Side-chain changes in a minibinder against YigI

The target is the bacterial medium/long-chain acyl-CoA thioesterase YigI.

Target sequence: MKTVGASIIKVSAGEVSIRFRFDPDLTQQHGYIHAGIVSTVLDSACGYAAFSLMPDDAAVLTIEFKINLLSPAQGEWFEAIGRVKKPGRNITVTEGELYAHQGDTQKMVASMVGTMMAVYDRDQIHN

Starting binder sequence: MTEDERIIIKLIRGFGFSKELAEELIERAERSEDPERALAMILEAAIAYDMVRKITGDEEEARRVGLEKLEEVRRRLQ

Predicted starting complex, target first:
Amino acid sequence: MKTVGASIIKVSAGEVSIRFRFDPDLTQQHGYIHAGIVSTVLDSACGYAAFSLMPDDAAVLTIEFKINLLSPAQGEWFEAIGRVKKPGRNITVTEGELYAHQGDTQKMVASMVGTMMAVYDRDQIHN
Amino acid sequence: MTEDERIIIKLIRGFGFSKELAEELIERAERSEDPERALAMILEAAIAYDMVRKITGDEEEARRVGLEKLEEVRRRLQ
């Protein structure tokens, strides 16, 4: 199985950037990056950003998101930036942006708002 | 240890890989000629697990791919 081939990038508290190059294996018809890949990369960037602020004993779960596919995802390389908008003990609100780069131009091709939930061992109710 | 390194270890452990592997990778990156590049290699390998899992839905395959890549990075940072 081929991976996305993502390169880093930036990882800091509450912000994660994922870069990857155009790869024909990631495309559908017409040479655009598949919408599923766009969604996956944005969900990951936002999820990692949220996870970076959660306690070490938490796992992260995306409970909802909305993605706007603003333009065809076409370019030489792409950057997905996920940022925490509002941290919380249980619920973290995130925003994500996907940029396509071609030569010296940059264009936002998708945006996301995501709600991430921290899951704790105690929250599982092991009784 | 830097904040970036803590977050990378946290991600690797969150994906279900051992803390010992994560800490060894960070230690090797710190000793390398280009620690920033080494940390990027580690994170790329760890993200491969998550990408395969989300794209294929096959947890066992994703874990195999992720571990294989993390072990490859470990060897390269020797």
């Amino acid at each position: 199985m081929k991976t996305v081939g993502a390169s880093i990038i930036k990882v800091s508290a509450g912000e994660v950037s994922i870069r990857f190059r155009f790869d024909p294996d990631l495309t559908q018809q017409h040479g655009y990056i598949h919408a599923g890949i766009v969604s996956t990369v944005l969900d990951s960037a936002c999820g990692y950003a949220a996870f970076s602020l959660m306690p070490d004993d938490a796992a992260v779960l995306t409970i909802e998101f909305k993605i706007n596919l603003l333009s065809p995802a076409q370019g030489e390389w792409f950057e997905a930036i996920g940022r925490v908008k509002k941290p919380g003990r249980n619920i973290t609100v995130t925003e994500g942006e996907l940029y396509a780069h071609q030569g010296d131009t940059q264009k936002m091709v998708a945006s996301m708002v995501g709600t991430m939930m921290a899951v704790y061992d105690r929250d599982q109710i092991h009784n | 240890m830097t904040e970036d390194e803590r977050i990378i270890i946290k991600l690797i452990r969150g994906f279900g890989f051992s803390k010992e592997l994560a800490e060894e990778l960070i230690e090797r990156a710190e000793r390398s000629e280009d620690p920033e590049r080494a940390l990027a290699m580690i994170l790329e390998a760890a993200i491969a697990y998550d990408m395969v899992r989300k794209i294929t839905g096959d947890e066992e395959e994703a874990r195999r791919v992720g571990l294989e890549k993390l072990e490859e990075v470990r060897r390269r940072l020797q």

All structures and binding outcomes here are computed predictions, with no measurements behind them.

The starting binder serves as the reference until a mutant improves on it. The first mutant, F15Q in helix 1, is predicted to weaken binding. F15 rests against target Y48, whereas glutamine hydrogen-bonds to that tyrosine. The polar bond seems a poor exchange for nonpolar packing, and F15 stays.

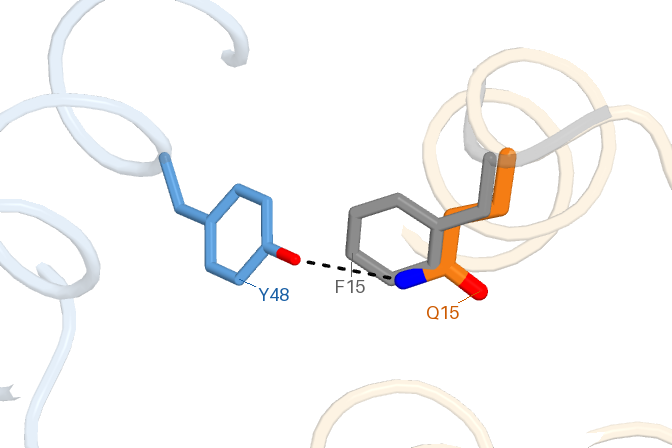
F15Q beside target Y48, with the old side chain gray, the new one orange and the target residue blue. Throughout, dashed lines are the polar contacts of just the one model drawn; a bond that most other predictions lack is treated as absent in the text.

Combining F15M with M51F in helix 3 also lowers predicted affinity. M15 loses the contact with target Y48, while the new ring at binder position 51 reaches target T40 and V41 as well as V4. Nearby, binder I55 leaves target I37. Either change could be responsible, and neither is kept.

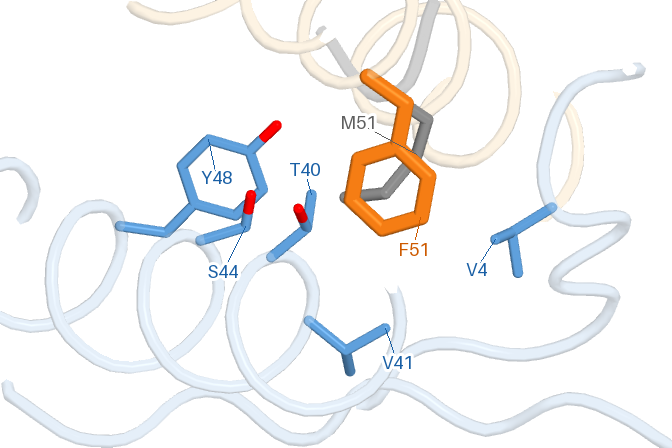
M51F among target V4, T40, V41, S44 and Y48.

D4E, near the start of helix 1, is predicted to strengthen binding. Aspartate only grazes target V11 and S12, but glutamate settles against V11. Its extra methylene probably supplies the reach to this strand while preserving the charge. This mutant becomes the reference.

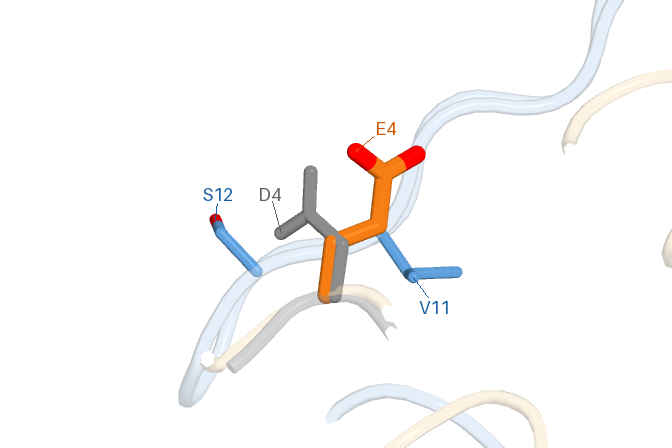
D4E next to target V11 and S12.

With K54N in helix 3, modelled binding weakens. Lysine lies along target T40, forms a salt bridge with D43 and hydrogen-bonds to S44. Asparagine, shorter and uncharged, hardly reaches this target helix, which likely accounts for the loss. The reference keeps K54.

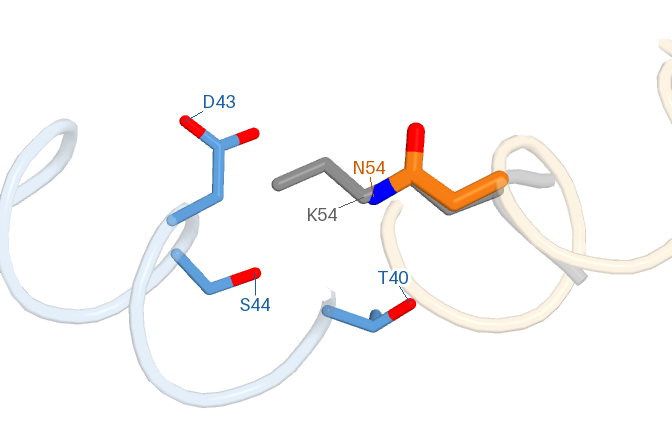
K54N opposite target T40, D43 and S44.

The helix 1 change L11R is predicted to weaken binding greatly and is discarded. Leucine sits against the aromatic rings of target Y48 and F51. The mutant cannot be placed reliably on the target, so its contacts are unknown, but burying a long, charged side chain against those rings would plausibly be costly.

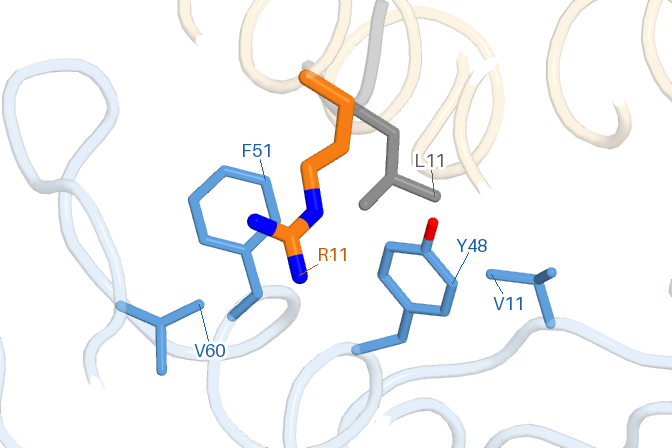
L11R with target V11, Y48, F51 and V60.

Stronger binding is predicted for E44D in helix 3. Glutamate leans on target A6 and S7, whereas the shorter aspartate hydrogen-bonds to S7. Binder L43 and I47 also move from target I9 to I8, so the benefit may come from how the helix sits on this strand as well as from the bond. D44 joins E4 in the reference.

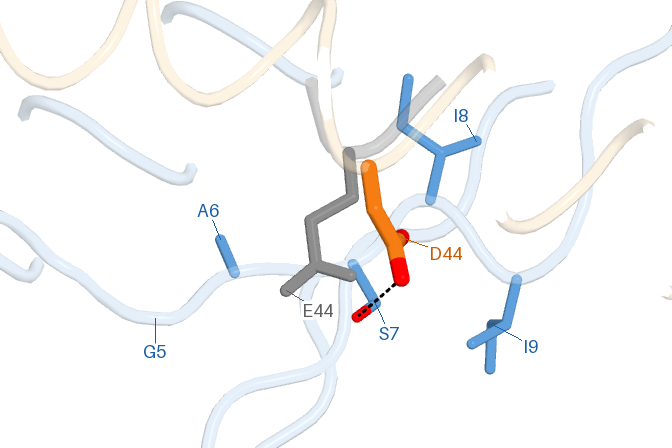
E44D along target residues G5 to I9.

E3N and F15L, both in helix 1, together leave predicted binding essentially unchanged. N3 gives up the contact that E3 makes with target A13, while L15 still meets target Y48. Leucine may therefore substitute for the ring, although the two changes could be offsetting each other. The reference stands.

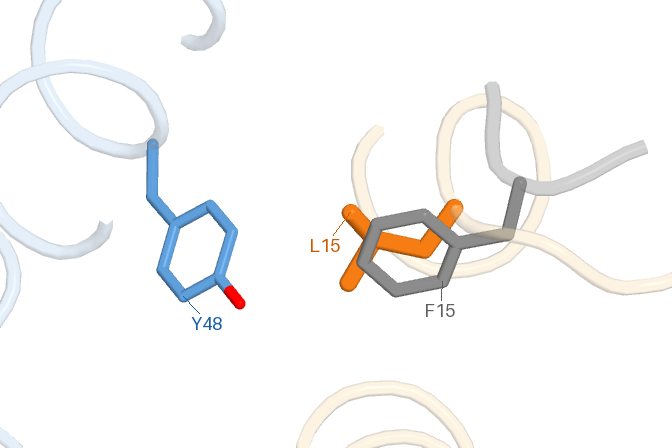
F15L against target Y48.

Pairing L43Q with V52A in helix 3 is predicted to weaken binding sharply. L43 spans target I8 and V11, but glutamine retains only the I8 contact, and A52 scarcely reaches target T3, which valine touches. A polar amide on a nonpolar patch is a plausible cause, though the effects cannot be separated. Both changes are dropped.

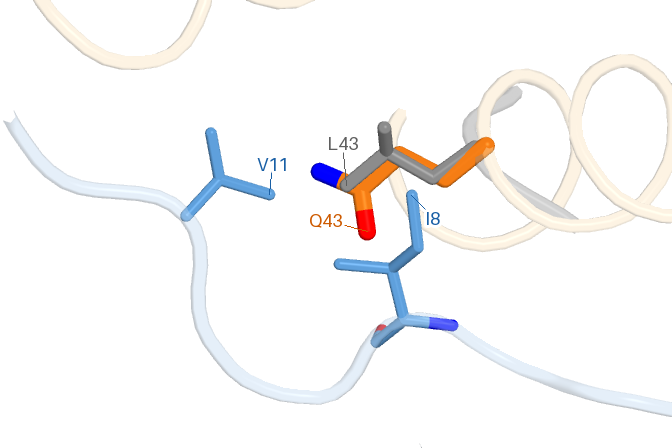
L43Q facing target I8 and V11.

D44W brings a large loss of predicted affinity. The hydrogen bond to target S7 gives way to contacts with target M1 and I18, and the binder shifts, drawing its M51 and I55 off target V4 and its I47 off target A6. The indole appears too bulky for the original arrangement, and D44 remains.

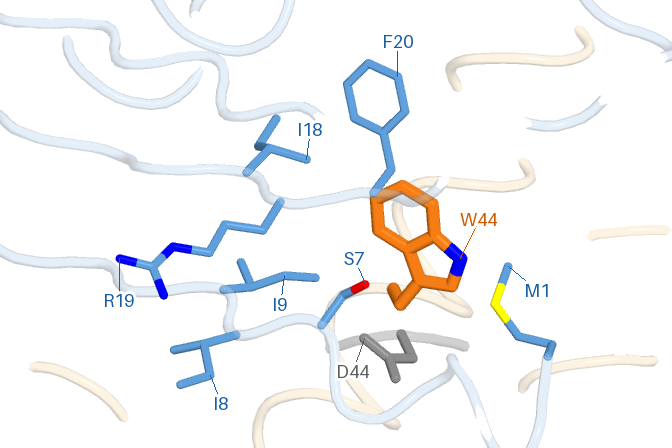
D44W with target M1, S7, I18 and neighboring residues.

Further along helix 3, D50S is predicted to weaken binding. Aspartate both presses against target Y48 and hydrogen-bonds to it, while serine only brushes target Y48 and N127. Serine is probably too short to hold the tyrosine, and new contacts along helix 1 do not appear to compensate. D50 is retained.

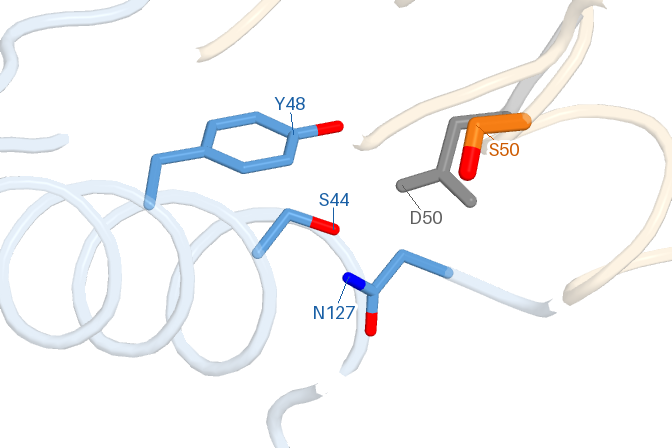
D50S near target S44, Y48 and N127.

V52L makes no appreciable difference to computed binding and is not adopted. Valine touches target T3, whereas leucine finds no lasting partner. This suggests that the valine contact with the target's N-terminal loop contributes little.

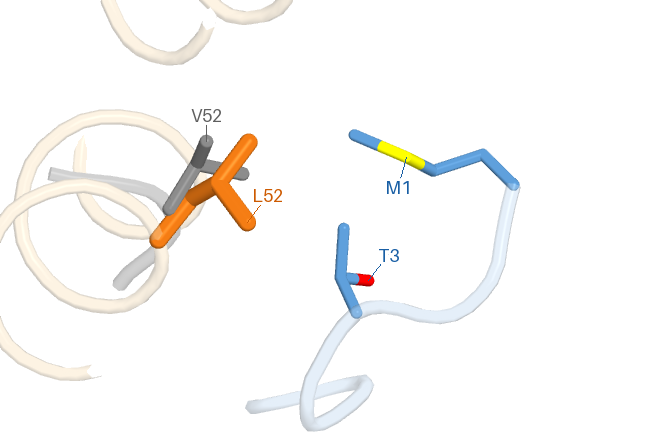
V52L near target M1 and T3.

For K10Y in helix 1, the prediction is weaker binding. Lysine lies against target F51, hydrogen-bonds to the backbone of M54 and P55, and pairs with the charge of D56. Tyrosine keeps target F51 and finds A59 and the backbone of V60, but loses the bonds to the loop. That loop apparently favors a flexible, positive side chain, and K10 stays.

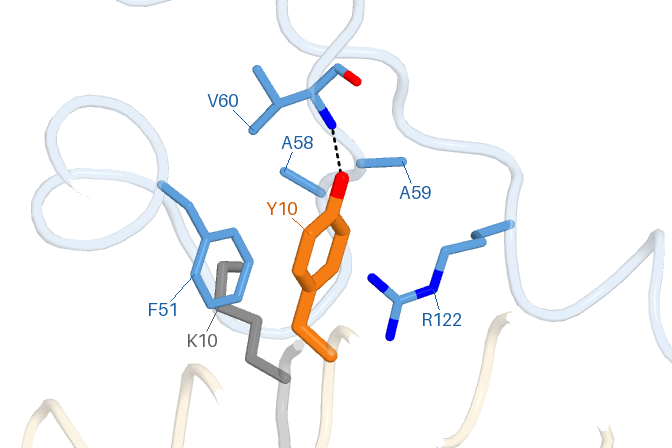
K10Y with target F51, A59 and V60, the old binder superimposed on the new pose.

A mutant carrying E4N in helix 1 and V52F in helix 3 is predicted to strengthen binding. In the current reference E4 only skims target V11, whereas asparagine hydrogen-bonds to its backbone. F52 keeps the contact with target T3 using a larger side chain. Binder I8 and L11 also gain contact with target V11, and the backbone of binder G14 bonds to target N127. Neither change can be credited alone, and both pass into the new reference.

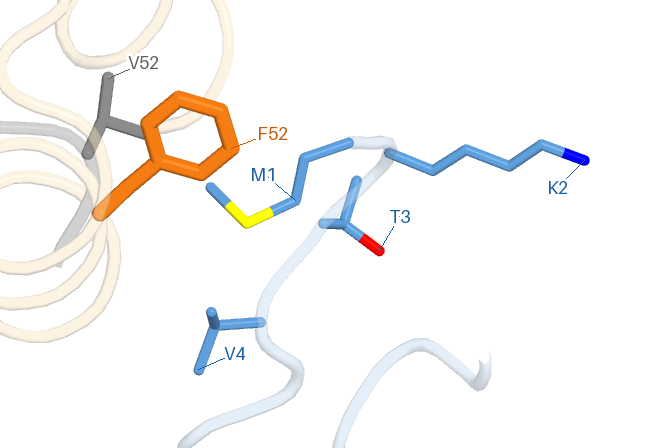
V52F beside target residues M1 to V4.

F15M together with K54E reduces predicted affinity. F15 now touches target Y48, F51 and N127, of which methionine keeps only Y48. E54 loses lysine's hydrogen bond to target S44 and most of its contact with T40, and may be repelled by target D43. Both losses resemble earlier ones at these positions, but their shares are unknown. The pair is set aside.

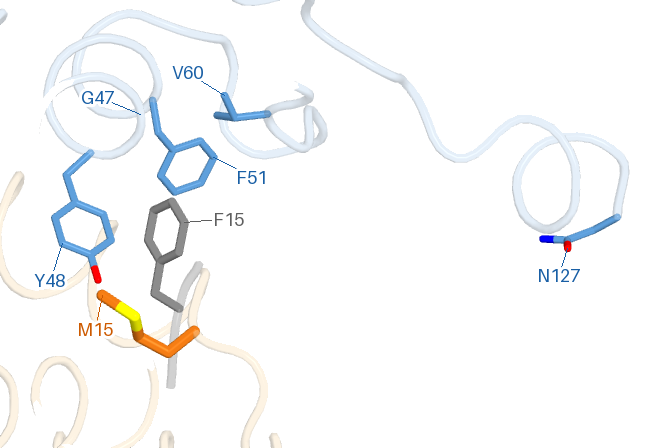
F15M with target Y48, F51 and N127.

I8A in the binder's helix 1 is predicted to weaken binding severely and is rejected. Isoleucine contacts target V11, while alanine has no stable partner, and the hydrogen bonds made by binder N4 and G14 disappear too. Removing so much side chain may alter how the whole helix is seated.

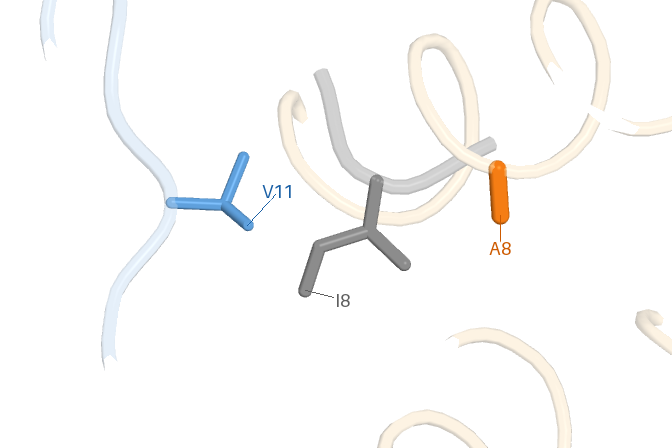
Binder change I8A beside target V11.

Weaker binding is also expected from L43M in helix 3. Both side chains contact target I8, so that contact does not explain the result. Elsewhere, binder L11 leaves target V11 and binder I55 leaves target T40, perhaps reflecting a less snug overall fit. Leucine is kept.

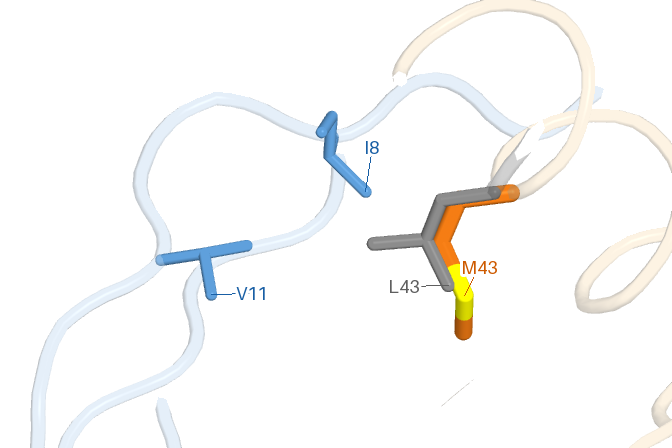
L43M against target I8 and V11.

At the same position, L43I is predicted to weaken binding far below that of the reference. Isoleucine loses target I8 and makes only a glancing contact with V11, while binder F15 parts from target F51 and N127. Since leucine and isoleucine are isomers, shape probably matters here beyond hydrophobicity. L43 again remains.

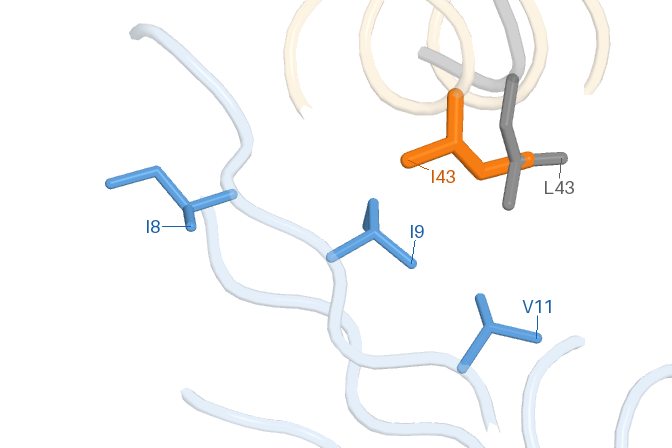
L43I with target I8, I9 and V11.

The binder change I8T leaves predicted binding about level, so the reference is unchanged. Threonine makes much less contact with target V11 than isoleucine does, which suggests that losing this contact is not the whole explanation for I8A. Threonine shares isoleucine's branched beta carbon and may preserve local packing that alanine cannot.

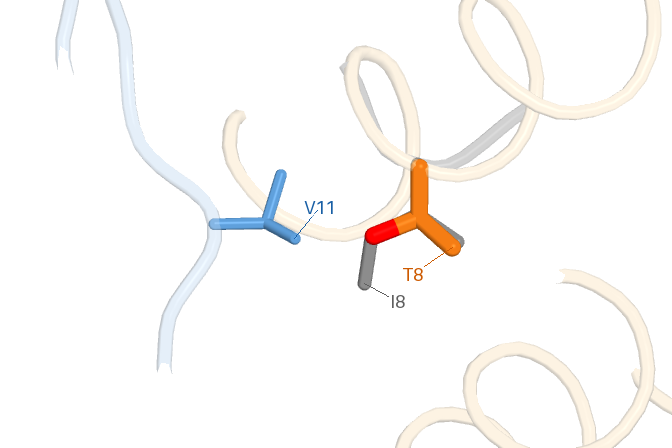
Binder change I8T beside target V11.

The best design overall is the E4N and V52F mutant, which differs from the start by D4N, E44D and V52F. It is predicted to bind much more strongly than the starting binder, and its interface is modelled with confidence.

Final binder sequence: MTENERIIIKLIRGFGFSKELAEELIERAERSEDPERALAMILDAAIAYDMFRKITGDEEEARRVGLEKLEEVRRRLQ

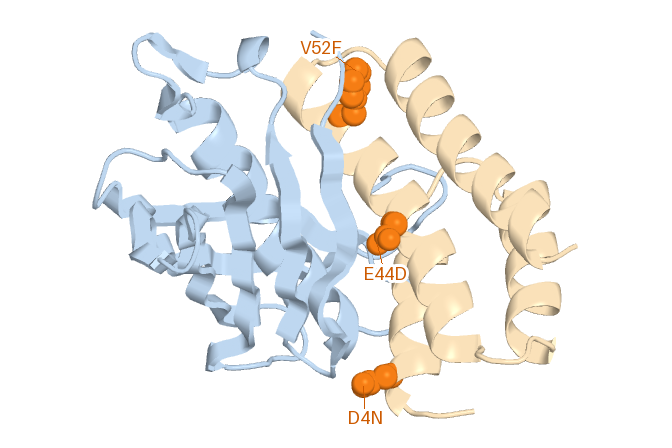
The final complex, with the target pale blue, the binder pale orange and side chains that differ from the start as orange spheres.

The predictions favor a binder that covers target I8, V11, Y48 and F51 with nonpolar side chains and surrounds them with polar bonds of suitable reach. On helix 1, this means leucine at 11 and phenylalanine, or possibly leucine, at 15 against target Y48. Binder I7 and a beta-branched residue at 8 face target V11, and lysine at 10 reaches target D56 and the adjoining backbone.

On helix 3, they favor leucine specifically at 43, aspartate at 44 for the target strand at S7 and I8, aspartate at 50 for target Y48, and lysine at 54 for target T40 and S44. Binder I47, M51 and I55 add nonpolar contacts, though none is tested alone. Binder N4 and F52 are supported as a pair.

The changes to avoid, by these predictions, are those that put arginine at 11 or glutamine at 15, remove the lysines at 10 and 54, trim position 8 to alanine or 50 to serine, reshape position 43, or crowd position 44 with a large ring.